# A helical minibinder on a basic face of arginine decarboxylase proenzyme

A protein surface that mixes arginine and lysine with leucine, alanine and tyrosine poses a double problem: a binder must cover the nonpolar groups without stranding the charges between them. Such a surface occurs on arginine decarboxylase proenzyme from the TACK group of archaea, the target of this 89-residue minibinder.

Target sequence: MQATQIAQGKIPVIGKHYYGEAYGIDPELLSDEERLRRIVIRAAELANMHLVEVNSWRFKGGDKEGVSVIALVLESHIAVHTWPAYGYATVDVYTCGERSDPLTAFRYITAQLRPKRYTINYSDRSYRYPK

Starting binder: GSEELRRREQALKSRLFEVMDKLVDVAASEGALSPEARRARERLIREMQEIIAEGAKLSPKFADMLREFYEATLERVAELLEEAARKAQ

The predicted pose of the binder on its target:
């Protein structure tokens, strides 16, 4: 009974984590800090995730050139990191919000990046009774 | 109620995501420029338009979100088809 009720949605801490990699992206898009910020902000809005702060950096020079965007939301975070030299980005969307839709945020970010291909992974990080 | 609305929106989003993936796969395939691939893309595009129309019956904001996905997907498809045409030269 207790385990069945817990499995049926009475979980005290929710953790929904969508993450993946995107390939074959236009390097100019991956270098555009302001556009990447707007993509992350819009993704949070569409996912019913409430922005607290958005920080971004554009790293210049050499093989390390790229952009990082990290959004702190009430429910947890969104992170995008880019490597324009490789047409490559990583995307993380993590939320503790029951009404948040991290899949929509993840799919929005990847759709706006227009990759040739991407991966998507899901991890349920909700509290479970340990054995 | 609002739970029913959320369920209907989730179903439409799931369908849209599946169609988006299929459409991009067709545009990225070896035979992307074939008549068969063109017919498949046309069918998938119509399905996305139907999903958006259904979404508009639920709310204008939801339909606007679906259109953002649709427009981004069509841009990607156009890029893939242009690349395929260049390789065929």

All structures and outcomes here were computed, not measured, so even plausible effects on binding remain predictions.

In the starting model, the binder's helix 1 presented Lys13, Phe17 and Asp21 to the target stretch from Asp101 to Arg107. Helix 3 ran from Met65, against target Leu46, through Phe69, against target Tyr108, to Glu79 and Glu83, beside target Arg114 and Lys116. Each mutant was made from the working design, the best found up to that point, and compared with it. Mutations always refer to the binder.

## Along helix 3

The first mutant combined Val24→Ala in helix 1 with Glu83→Asp in helix 3, and it ranked better. Neither residue at position 24 touched the target steadily, and the shorter aspartate kept the salt bridge to target Lys116. The binder's Leu80 replaced its Arg76 in packing against that lysine. Neither mutation could be credited alone, and both entered the working design.

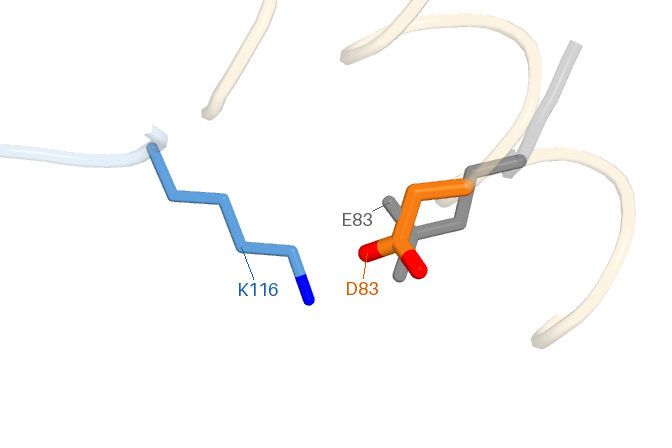
Glu83→Asp beside target Lys116, with the old side chain in gray, the new one in orange and the target in blue. The close-ups each come from a single predicted structure, whose polar contacts are dashed; the text goes by what most predictions agree on, which may be fewer bonds.

Met65→Lys made predicted binding far weaker. Lysine still lay against target Leu46, as methionine had, but ended in a positive charge. A charge beside a leucine, on an already basic surface, was probably the cost. Methionine stayed.

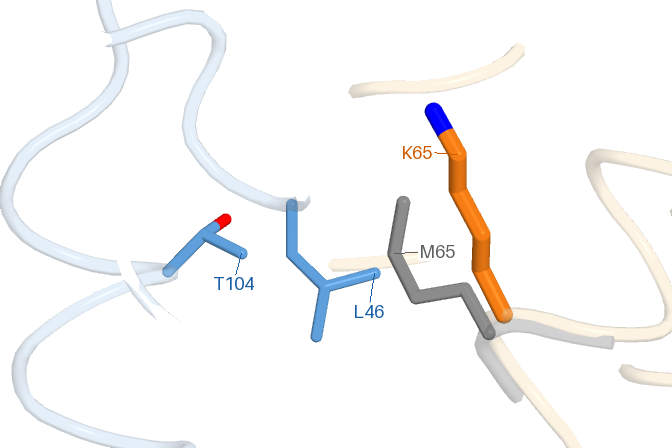
Met65→Lys with target Leu46 and Thr104.

With Phe69→Leu, the mutant ranked far worse. The phenyl ring had spanned Thr104, Arg107 and Tyr108 on a target helix, whereas leucine reached only Tyr108. The binder's Glu68 also stopped packing against that tyrosine. Nonpolar character was apparently insufficient without the breadth of a ring.

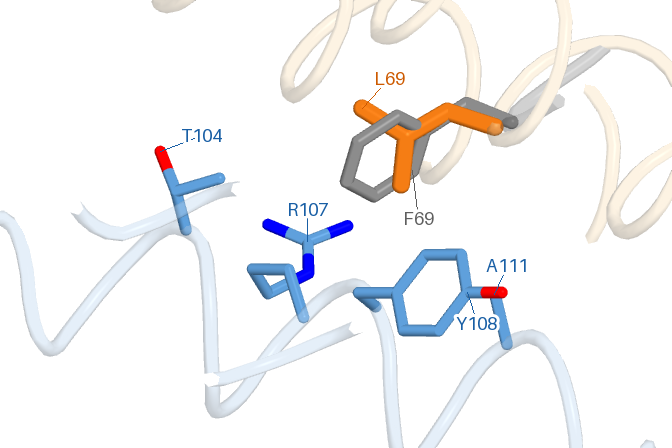
Phe69→Leu with target Thr104, Arg107, Tyr108 and Ala111.

Phe69→Asp was also expected to hurt greatly, and the mutant could not be placed on the target with confidence. Although target Arg107 was nearby, a small carboxylate presumably could not replace the ring's broad packing surface. Phe69 was retained.

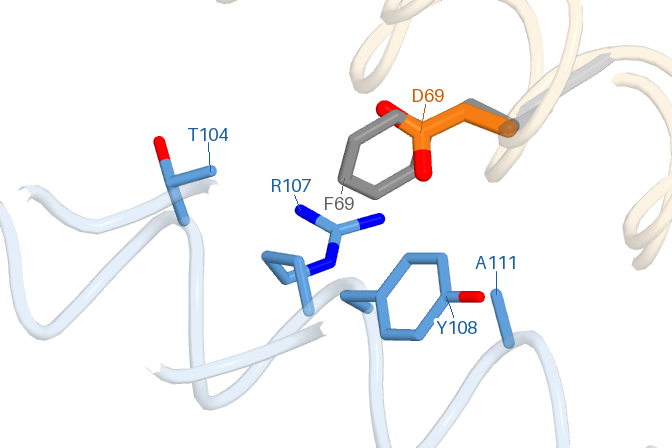
Phe69→Asp, laid onto the earlier design's pose, with target Thr104, Arg107, Tyr108 and Ala111.

## The charged borders

Predicted binding was stronger after Glu79→Asp in helix 3. Glutamate had formed a salt bridge with Arg114, in a target loop, but had also come close to target Asp26. Aspartate, shorter by a methylene, kept the bridge without that like-charge approach, which may explain the gain. The binder's Glu75 now packed against Arg114, while its Asp21 lost a hydrogen bond to target Tyr118. This mutant became the working design.

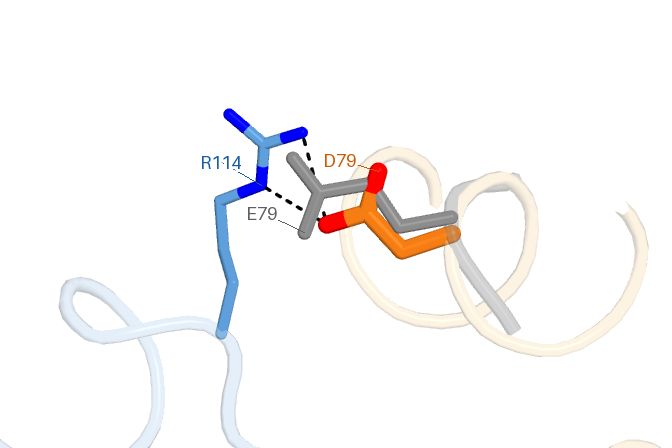
Glu79→Asp beside target Arg114.

The neighboring mutation, Leu80→Glu, ranked worse and was dropped. Leucine had packed against Lys116 on a target strand, but glutamate hardly reached it and formed no salt bridge. The binder's Glu75 and Arg76 also ceased packing against target Arg114. Lysine has a hydrocarbon stem as well as a charged tip, and position 80 seemed better suited to the stem.

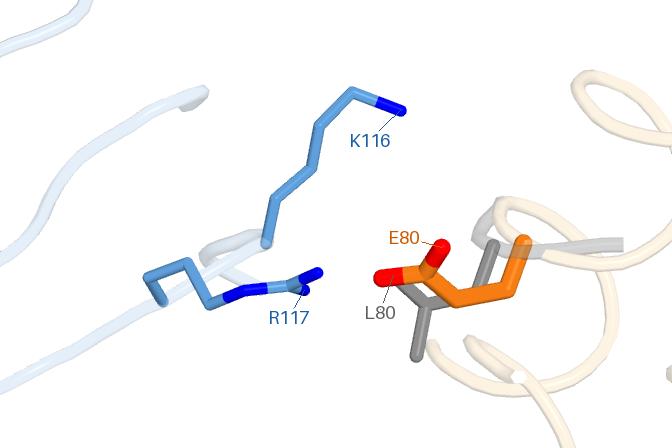
Leu80→Glu with target Lys116 and Arg117.

Together, Asp21→Glu and Glu75→Met weakened predicted binding greatly. Glu21 preserved the salt bridge to target Arg107 and added a hydrogen bond to target Tyr118. Met75 still packed against target Arg114 but lacked the salt bridge that glutamate had made. That loss was a likely cause, though the longer acid at position 21 could not be cleared.

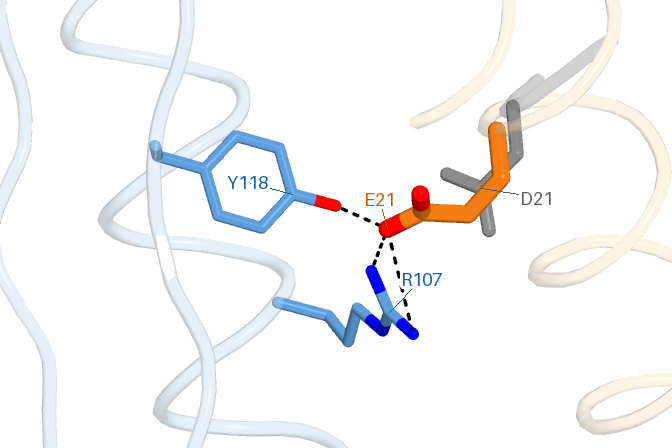
Asp21→Glu with target Arg107 and Tyr118.

The Lys13→Ile mutant, altered in helix 1, ranked worse. Lysine had paired with target Asp101 and hydrogen-bonded to target Thr104. Isoleucine could do neither and only grazed the threonine. Even on this largely basic face, a positive side chain appeared useful where it met an acid.

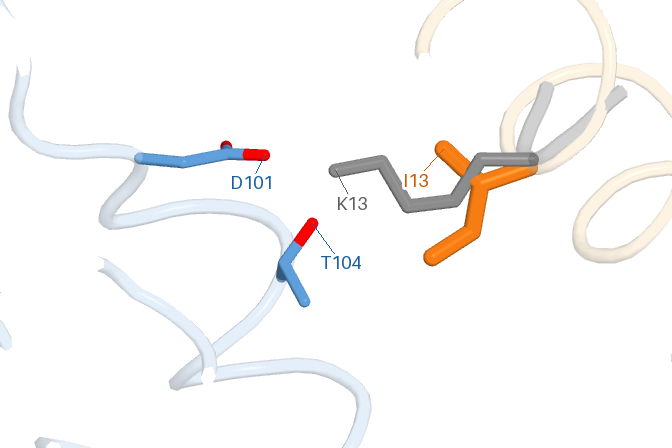
Lys13→Ile with target Asp101 and Thr104.

Asp21→Gly gave far weaker predicted binding. The salt bridge to target Arg107 disappeared, and glycine made no lasting contact in its place. Because glycine also favors helices poorly, the penalty may have reflected both an unpaired arginine and a looser helix 1.

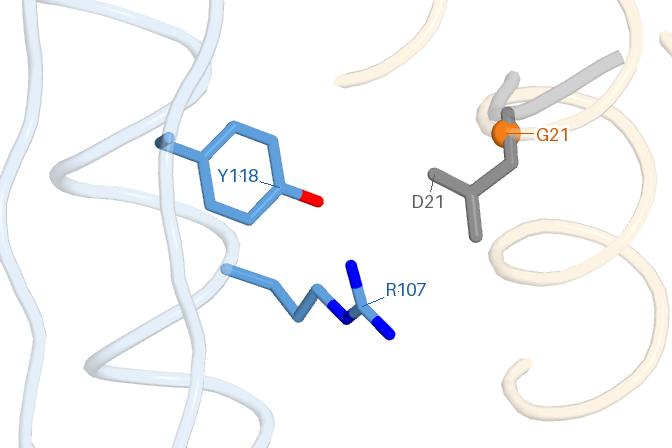
Asp21→Gly with target Arg107 and Tyr118.

A mutant carrying Ala24→Val and Glu75→Ile ranked far worse. The restored valine, like alanine, had no stable contact with the target. Isoleucine behaved as methionine had, packing against target Arg114 without pairing with its charge. This again suggested a need for an acid at position 75, but that position was never mutated alone.

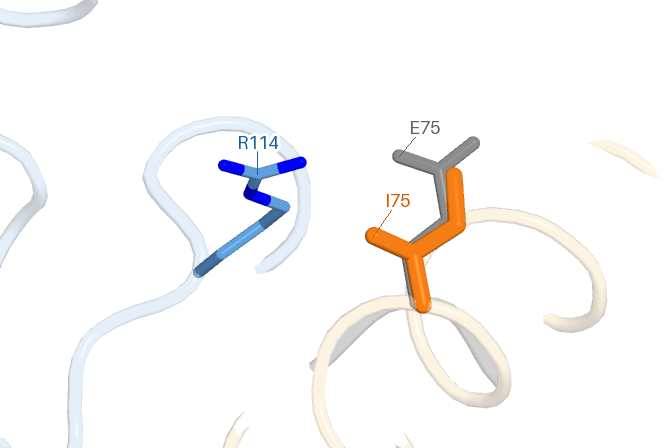
Glu75→Ile beside target Arg114.

## The central patch and its neighbors

Ser14→Thr with Ala72→His was expected to hurt substantially. Position 14, in helix 1, stayed clear of steady contact. In helix 3, alanine had sat against target Ala111, and histidine added packing and a hydrogen bond with target Gln112. However, the binder lost packing from Glu68 to target Tyr108, and from Glu75 and Arg76 to target Arg114. The larger ring may have propped the helix away, although the threonine's share was unknown.

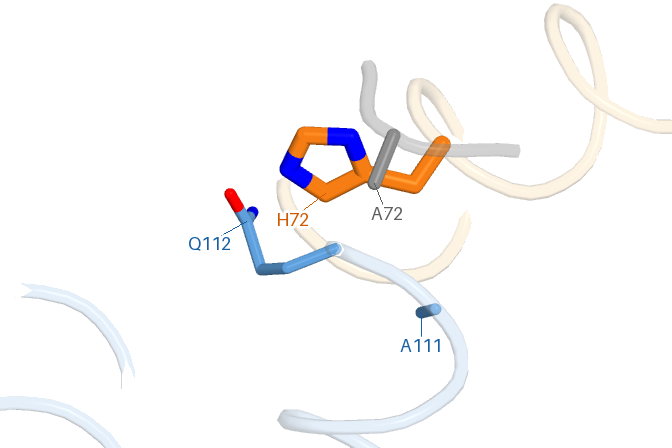
Ala72→His with target Ala111 and Gln112.

After Phe17→Ala, predicted binding was far weaker. The ring, projecting from helix 1, had covered target Leu103 and Arg107. Without it the binder adopted a different pose, in which alanine merely brushed target Trp57. Phe17 therefore seemed to help fix the binder's position.

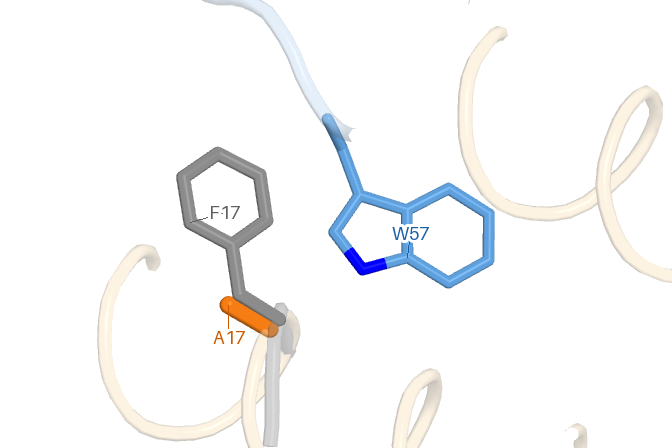
Phe17→Ala near target Trp57, with the old binder laid onto the new pose.

Leu80→Ile left the ranking about the same. Isoleucine packed against target Lys116 as leucine had, and the binder's Ala72 gained contact with target Gln112. Set beside the glutamate result, this suggested that nonpolar character mattered more here than exact branching. The working design kept leucine.

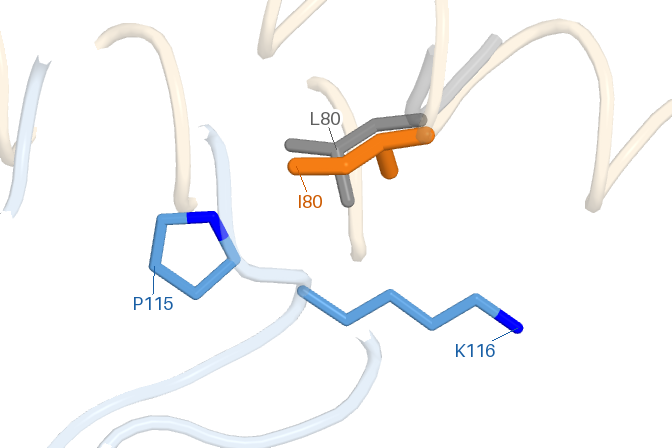
Leu80→Ile with target Pro115 and Lys116.

The pair Phe69→Tyr and Arg76→His ranked far worse. Tyrosine kept the packing against target Arg107 and Tyr108, but met target Thr104 through a hydrogen bond to its backbone instead of packing. Histidine preserved arginine's contact with target Arg114 and its hydrogen bond to the backbone of target Pro115, while packing on Pro115 instead of Tyr118. The binder's Glu75 lost its packing against Arg114. These contacts did not reveal which mutation was responsible.

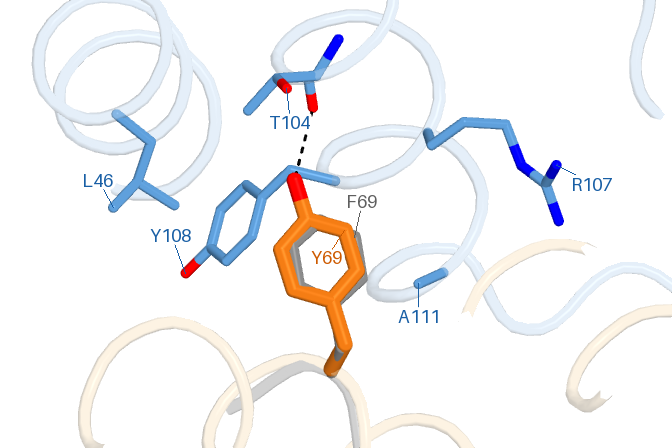
Phe69→Tyr with target Leu46, Thr104, Arg107, Tyr108 and Ala111.

Predicted binding was weaker when Gln10→Asn accompanied Glu68→Ser. Gln10 had only skimmed target Asp101, and asparagine lost even that. Glu68 had done more, forming a salt bridge with target Arg42 and both packing and hydrogen-bonding with target Tyr108. Serine made only glancing contact with target Tyr108 and Gln112, so it was the likelier, though unproven, cause.

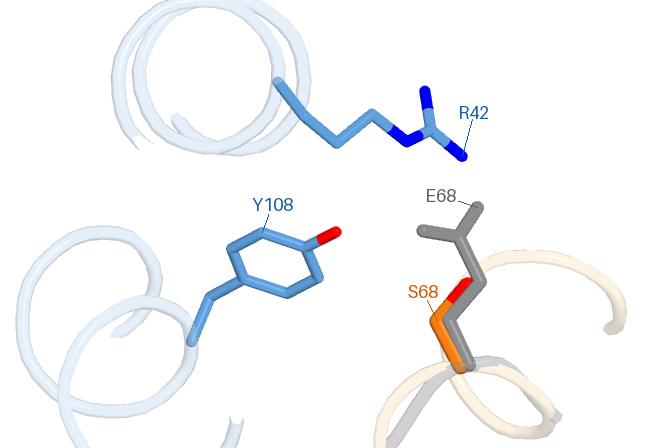
Glu68→Ser with target Arg42 and Tyr108.

Phe17→His ranked worse. Histidine packed against target Arg107 and hydrogen-bonded to it, but no longer covered target Leu103. The penalty was milder than with alanine, suggesting that a polar ring did part of the job, while its hydrogen bonding could not repay the lost nonpolar contact.

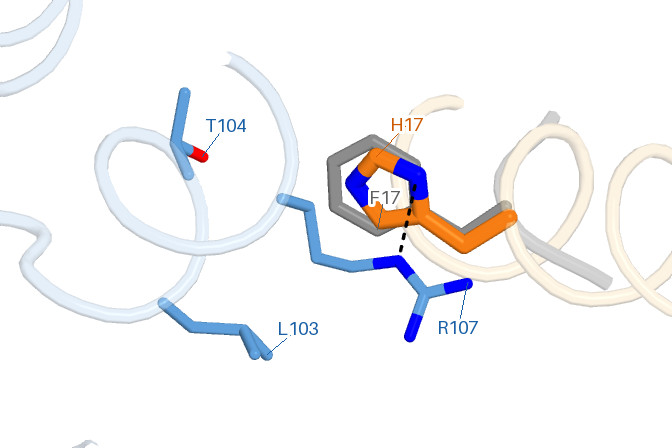
Phe17→His with target Leu103, Thr104 and Arg107.

Combining Phe17→Val with Asp79→Glu was expected to hurt greatly, and no reliable pose emerged. The mutant lacked the ring that had covered target Leu103 and Arg107, and it reversed the earlier shortening beside target Arg114. Both could have contributed, though the alanine result pointed toward the missing ring.

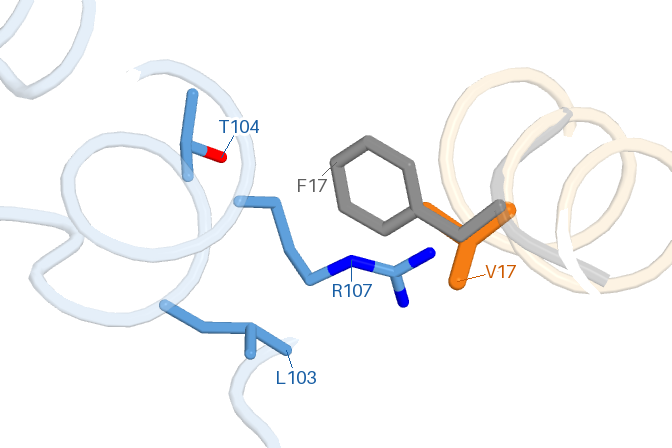
Phe17→Val, laid onto the earlier design's pose, with target Leu103, Thr104 and Arg107.

## Around target Asp101 and Arg114

The mutant with Lys13→Leu and Asp79→Ala ranked far worse. Leucine scarcely touched target Asp101 and Thr104, giving up lysine's salt bridge and hydrogen bond. Alanine abandoned the salt bridge to target Arg114. The drop exceeded that for Lys13→Ile alone, consistent with a cost at both positions, though it did not separate them.

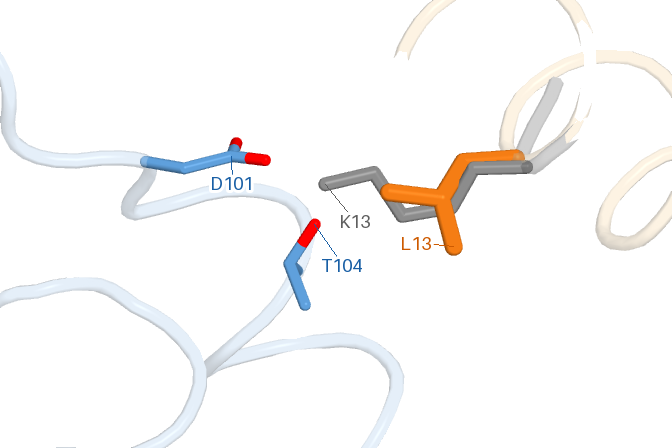
Lys13→Leu with target Asp101 and Thr104.

Arg76→Gln in helix 3 strengthened predicted binding and was carried into the working design. Glutamine gave up packing against target Tyr118 but kept the contact with target Arg114 and the hydrogen bond to the backbone of target Pro115. It probably helped by doing so without a positive charge near target Arg114 and Lys116. The binder's Asp21 regained its hydrogen bond to Tyr118, but that bond had also appeared in several poorer mutants and was an unconvincing explanation by itself.

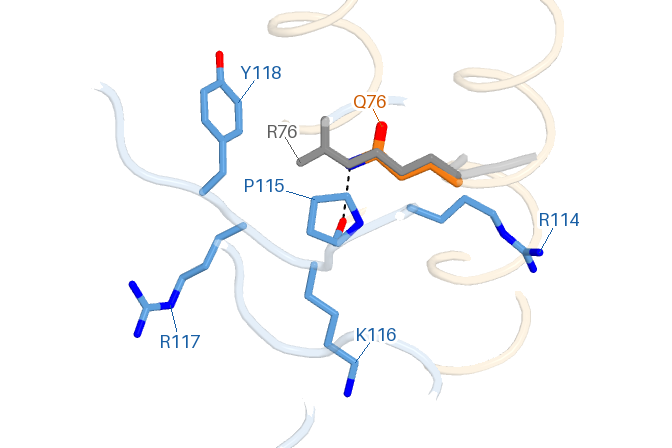
Arg76→Gln with target Arg114, Pro115, Lys116, Arg117 and Tyr118.

## What this surface asks of a binder

The Arg76→Gln mutant was the best design overall. It carried Val24→Ala, Arg76→Gln, Glu79→Asp and Glu83→Asp, ranked far better than the starting binder, and had a confidently predicted interface.

Final binder: GSEELRRREQALKSRLFEVMDKLADVAASEGALSPEARRARERLIREMQEIIAEGAKLSPKFADMLREFYEATLEQVADLLEDAARKAQ

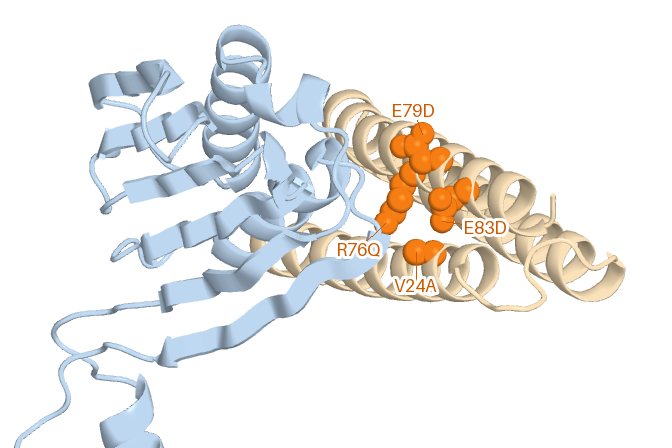
The whole final complex, with the target in pale blue, the binder in pale orange and side chains that differ from the start as orange spheres.

At the center, the predictions favored phenylalanine at binder positions 17 and 69, covering target Leu103, Thr104, Arg107 and Tyr108. Nonpolar support came from Met65 against target Leu46 and from leucine or isoleucine at position 80 against target Lys116. A small residue at position 72 probably suited the close approach to target Ala111.

Around this center, they favored individually matched charges: binder Lys13 for target Asp101, Asp21 for target Arg107, and the short Asp79 for target Arg114. Binder Glu68, Glu75 and Asp83 paired with target Arg42, Arg114 and Lys116, respectively, although their value was tested only in double mutants. At position 76, neutral glutamine was preferred to arginine for meeting the target backbone at Pro115.

The predictions argued against shrinking either phenylalanine or making it polar, placing lysine at position 65 or glutamate at position 80, and trading salt bridges for nonpolar contact. An added hydrogen bond was no assurance of a better rank when packing or charge pairing was lost alongside it.